Client: The target is 6-carboxy-5,6,7,8-tetrahydropterin synthase from a marine sediment metagenome: MYRVRKEFRFEAAHQLPNHDGKCKNLHGHSYKFEVFIVGNMPLSHAGGPKEGMLIDFYDVTVAAKEIIGLLDHTFLNDTAKAHLDVDVTTAENLAYGLFNFFFRRISHRPIGGIHVEKVRVWETATAYAEYTG

The starting nanobody, numbered sequentially along its chain, is: QVQLQESGGGLVQAGGSLRLSCAASGSISGIEYTTWYRQAPGKQREWVATMSRRGFTDYASSVEGRFTLSRDNAKNTVYLQMNSLKPEDTAVYYCNLWFGGRYYWGQGTQVTVSS

Predicted starting complex, target first:
Amino acid sequence: MYRVRKEFRFEAAHQLPNHDGKCKNLHGHSYKFEVFIVGNMPLSHAGGPKEGMLIDFYDVTVAAKEIIGLLDHTFLNDTAKAHLDVDVTTAENLAYGLFNFFFRRISHRPIGGIHVEKVRVWETATAYAEYTG
Amino acid sequence: QVQLQESGGGLVQAGGSLRLSCAASGSISGIEYTTWYRQAPGKQREWVATMSRRGFTDYASSVEGRFTLSRDNAKNTVYLQMNSLKPEDTAVYYCNLWFGGRYYWGQGTQVTVSS
């Protein structure tokens, strides 16, 4: 069927207190995350303003702006706990927390036939973790 | 050929319970995503509940605490347990299941809750 993907970015600092290396200390990342959505072309879109779209990318962006507004330029240990229920702020756990965030936003729509496939989180240009829920 | 069949609807008194089933027929590898919707006469279809591939659930605020999703992959069946039913729960209920790389819709089952 169809898959669409959109990426988003935010800046945050964090630490991994139990780490036995440099990540124990406060440090920052330019995070990128990607939201992947799969499904069938919704029948409810036919003949309307969303015709030909699996989902309007604007609707994905609205959800992303909500969570980015809570995480960007923050201490992620506190804000990921408060808003994503993530204690240890690894890329893996952030992918999990963001997956659940988008799962709730996409699932609450009255349009069937689509869902969040996975979220991928990049801490650097070359390394990512993803969660497929 | 794969088809879905909802069942378990009917007429029930307020405060009562029903369990809806949505069974996939045919040879399938298992149900991965489950969403229930409902539509009352003259209203738009509304989302009720979703279960993800790994079993995470979310519910509409109007049904949370009263409705529970479950899945039995051995039977290729999903369930919506509806407790403490209210007249406003009256609607046609539809399941929408993801398996084999696509979504399938059920035909709908009527739930009527008398006061």

Where does it sit?

Consultant: Across a helical face of the target that includes Y96, F103 and S107, neighbouring strands bearing H115 and Y131, and loops including N40 and the C-terminal G133. All structures and binding effects here are computed, not measured, and could be mistaken. Every edit is to the binder's parent sequence, the best design so far.

Client: Evaluate T50R, S52R and R54Y in CDR2. T50 and S52 lie against target F103, and R54 hydrogen-bonds to the target's tail.

Consultant: This variant probably underperforms by far, with no reliable pose. Two long arginines may crowd target F103.

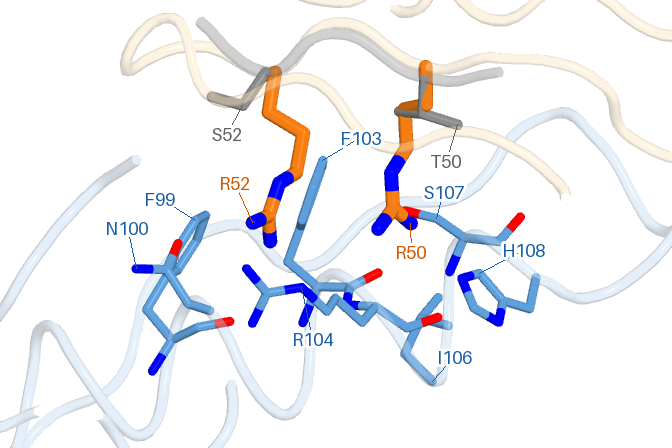
T50R and S52R overlaid on the parent's pose near target F103 and S107, with old side chains gray, new ones orange and target residues blue. Each close-up shows one of several predicted models, with close polar atoms joined by dashes; the text goes by what most predictions agree on, which may be fewer bonds.

Client: Are S52I, R54W and Y103S together a gain? Binder Y103, in CDR3, hydrogen-bonds to target N40, I114 and H115.

Consultant: No, a large loss is predicted, and no convincing complex forms. Serine may be too short to replace those contacts.

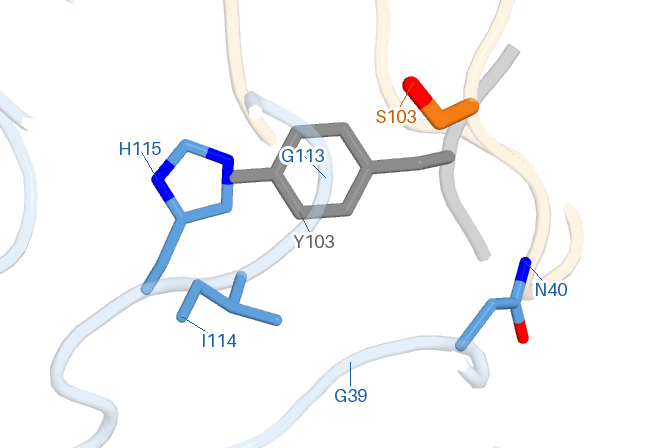
Y103S beside target N40, I114 and H115.

Client: Do Y33T, S52Q and T57F loosen the hold? Y33, in CDR1, rests on target F103 and H115, while T57 only grazes that phenylalanine.

Consultant: Yes, the predicted hold is much weaker and the placement uncertain. Losing the ring at 33 or enlarging 52 could be responsible.

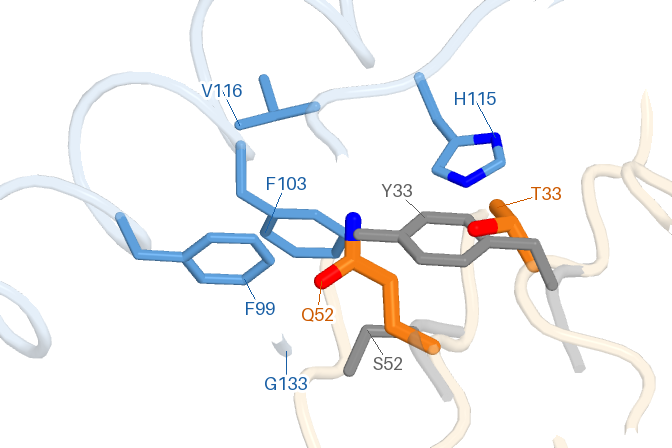
Y33T and S52Q overlaid on the parent's pose near target F103 and H115.

Client: Do S52Y, F56L and Y103L push affinity up or down? F56, in CDR2, contacts target Y96 and Y131.

Consultant: Sharply down in the prediction, without a settled pose. Leucine lacks tyrosine's hydrogen-bonding group, though all three edits are suspects.

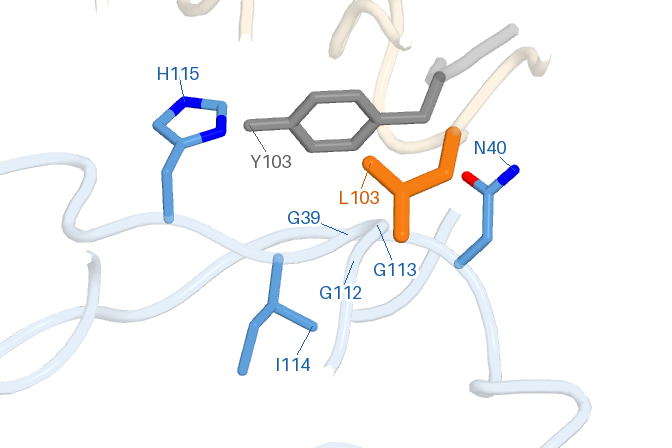
Y103L overlaid on the parent's pose near target N40 and H115.

Client: With R53W and G101Y, would binding suffer? R53 hydrogen-bonds to the backbone of target T132 and G133, and G101 brushes target M1.

Consultant: Yes, predicted binding suffers badly, and no pose is dependable. Tryptophan may be too bulky beside the target's tail.

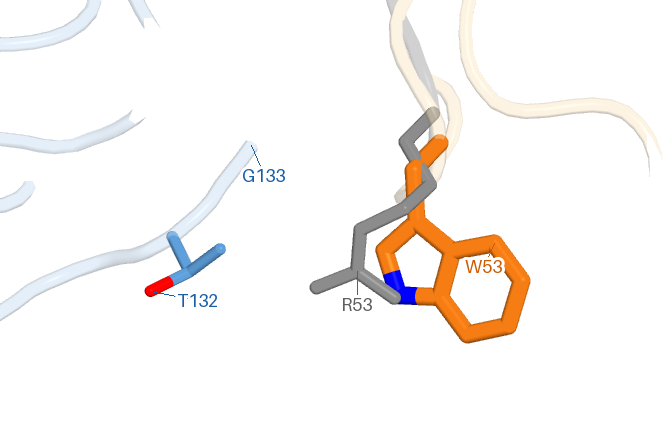
R53W beside target T132 and G133.

Client: How does F56W, T57S and D58N stack up? D58 touches target R104 and hydrogen-bonds to target H108.

Consultant: Far behind in the prediction, with no clear docking. Removing a negative charge near target R104 may hurt, as may the larger ring.

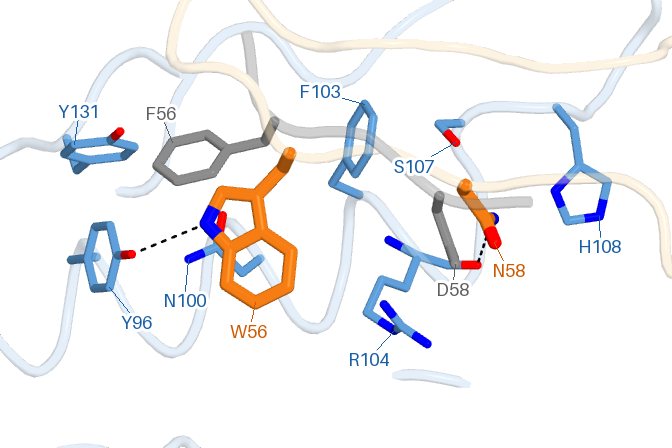
F56W and D58N near target Y96, R104 and H108.

Client: Evaluate F56E and Y103Q, which replace the rings facing target Y96 and H115.

Consultant: The variant probably falls well short, and its pose is unresolved. Glutamate plausibly suits the aromatic patch poorly.

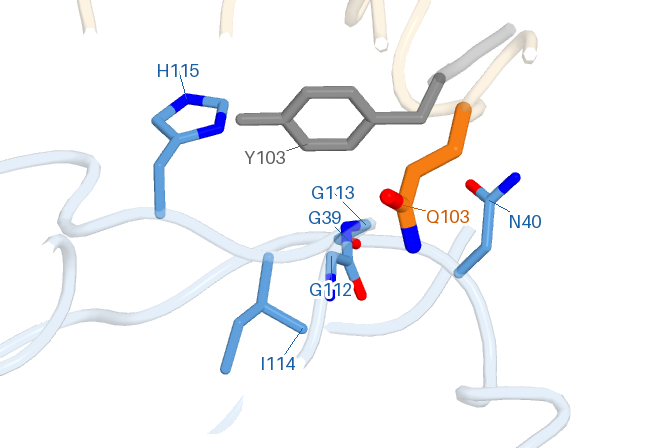
Y103Q overlaid on the parent's pose near target N40 and H115.

Client: Do R53T and R102T count as a gain? R53 holds the target's tail, and R102, in CDR3, hardly reaches target N40.

Consultant: Yes, a gain is predicted, and both edits enter the parent sequence. T53 keeps the backbone bond to target G133 but loses the one to T132, while T102 hydrogen-bonds to target N40. Compact polar residues may fit better, though neither edit can be credited alone.

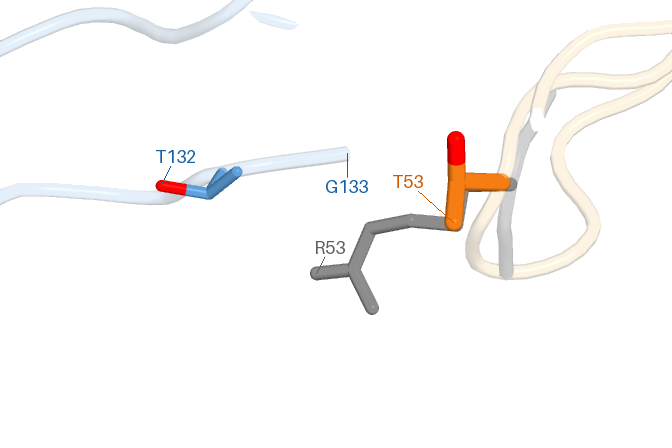
R53T beside target T132 and G133.

Client: Do T53K, T57S and Y103Q weaken the grip? In this parent, T57's backbone bonds to target R104, and Y103 keeps its three hydrogen-bond partners.

Consultant: Yes, greatly, as modelled. K53 and S57 lose their backbone bonds, and Q103 contacts target G112 instead of N40 and H115. The loss of so many anchors likely explains it.

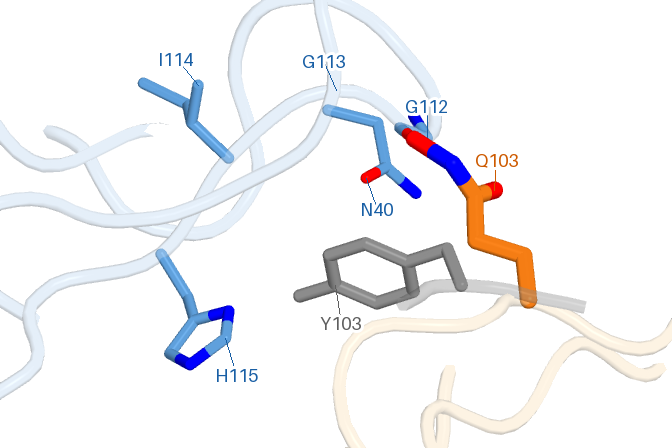
Y103Q near target N40, G112 and H115.

Client: Which way do Y33F and S52V move affinity? Both old residues touch target F103, and S52 now also bonds to the backbone of target G133.

Consultant: Predicted affinity drops steeply, with no trustworthy pose. Each edit removes a hydroxyl, suggesting that hydrophobic contact alone is not enough here.

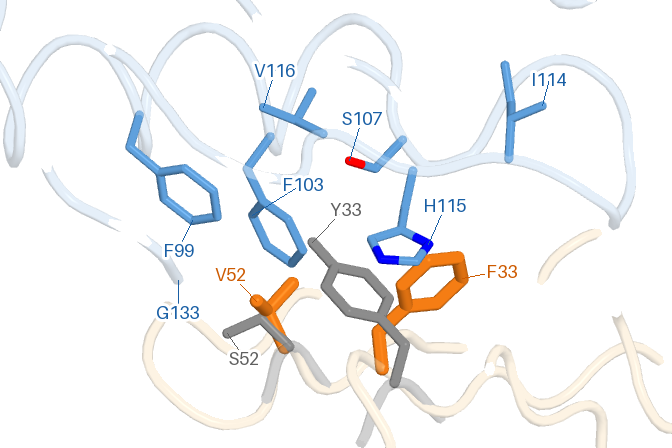
Y33F and S52V overlaid on the parent's pose near target F103, V116 and G133.

Client: Would binding suffer with F56I, G101Y and T102N? F56 now touches target Y96, F99, N100, F103 and Y131; G101 skims M1 and T102 bonds to N40.

Consultant: No, it is predicted to hold steady, and the parent sequence stays. I56 keeps three of those neighbours and N102 loses its bond, but Y101 settles against target M1 and Y33 bonds to the backbone of target V116. Gains and losses may cancel.

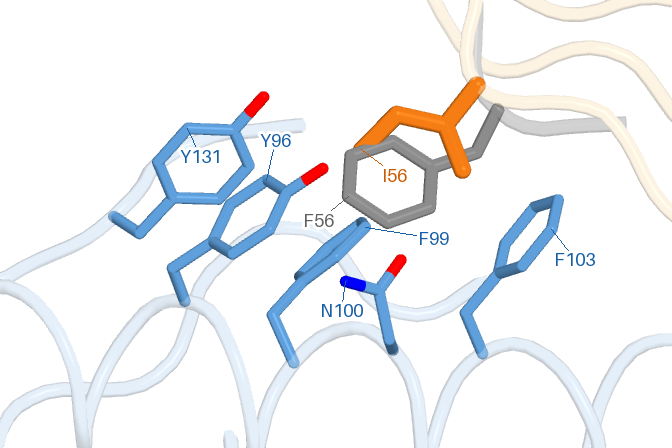
F56I among target Y96, F99, F103 and Y131.

Client: How does F56M, T57R and Y103N compare? The old residues meet the target's aromatic patch, its R104, and its N40 and H115, respectively.

Consultant: It is predicted to come out ahead, so all three edits are carried forward. M56 covers target Y96, F99, N100 and F103, and R57 keeps the backbone bond to R104. N103 hydrogen-bonds to target N40, H115 and the G113 backbone, although T102 loses its bond. Flexible methionine and a short amide may match these surfaces well, but their shares cannot be separated.

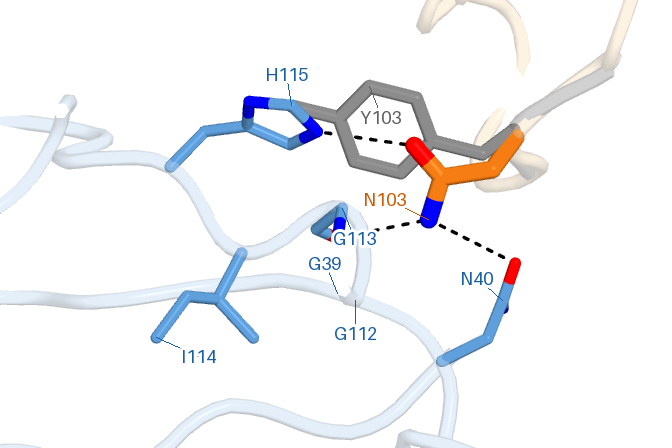
Y103N among target N40, G113 and H115.

Client: Evaluate T50Y and S52N. T50 touches target F103 and S107, and S52 touches F103 and bonds to G133.

Consultant: This probably performs far below the parent sequence, and no firm pose emerges. Both side chains grow where room appears scarce.

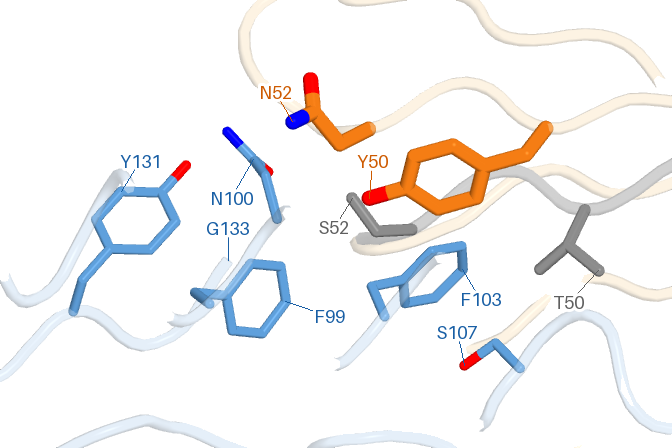
T50Y and S52N near target F103, S107 and G133.

Client: Are Y33S, T53S and M56L a gain? Y33 touches target F103, H115 and V116, T53 bonds to G133, and M56 lies along the helix.

Consultant: No, a loss is predicted, though a less drastic one. S53 still bonds to target G133, but S33 scarcely reaches H115 and L56 leaves Y96 and F99. Reduced packing is the likely cost.

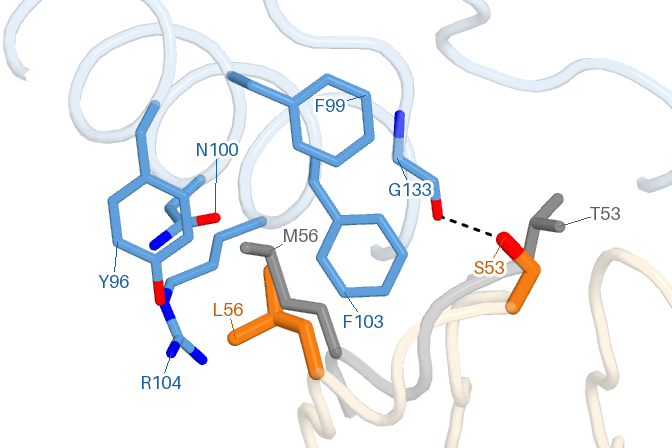
M56L and T53S near target Y96, F99, F103 and G133.

Client: Do S52N, T53I and D58L reduce the hold? S52 and T53 bond to target G133, and D58 now forms a salt bridge with target R104.

Consultant: Yes, the computed hold is far weaker. L58 still touches target R104 but cannot pair with its charge, and binder positions 52 to 54 all lose their bonds to G133. Either loss could matter.

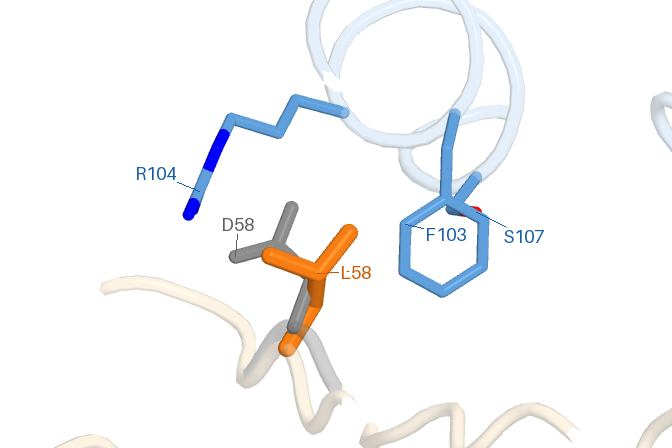
D58L beside target F103, R104 and S107.

Client: Do T102R and N103A send affinity up or down? T102 only skims target N40, while N103 bonds to N40, G113 and H115.

Consultant: Far down, by prediction. R102 finds no lasting contact, and A103 barely reaches target N40. Losing the amide's hydrogen bonds is the likelier cause.

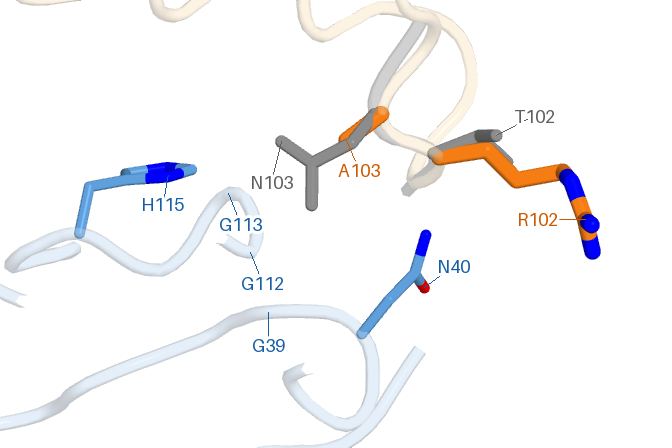
N103A and T102R near target N40, G113 and H115.

Client: Which design is best overall?

Consultant: The one carrying R53T, F56M, T57R, R102T and Y103N: QVQLQESGGGLVQAGGSLRLSCAASGSISGIEYTTWYRQAPGKQREWVATMSTRGMRDYASSVEGRFTLSRDNAKNTVYLQMNSLKPEDTAVYYCNLWFGGTNYWGQGTQVTVSS

It is predicted to bind far better than the start, with moderate confidence in the interface.

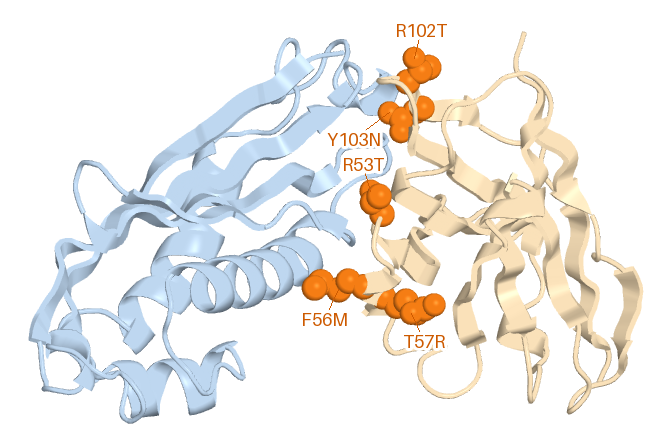
The final complex, with the target pale blue, the binder pale orange and changed side chains as orange spheres.

Client: What does this target want from a binder?

Consultant: The predictions favor surrounding target F103 with binder Y33, small T50 and S52, and a flexible hydrophobic M56. They favor a compact threonine at 53 by the target's tail, R54 bonding to that tail, aspartate at 58 opposite target R104, and asparagine at 103 linking target N40, G113 and H115. Binder W47, W98 and W105 also line the interface but are untested.

The predictions disfavor enlarging 50 or 52, bulk at 53, replacing Y33, neutralizing 58, and alanine, serine, leucine or glutamine at 103. Since every variant combines edits, each single-position preference remains an inference.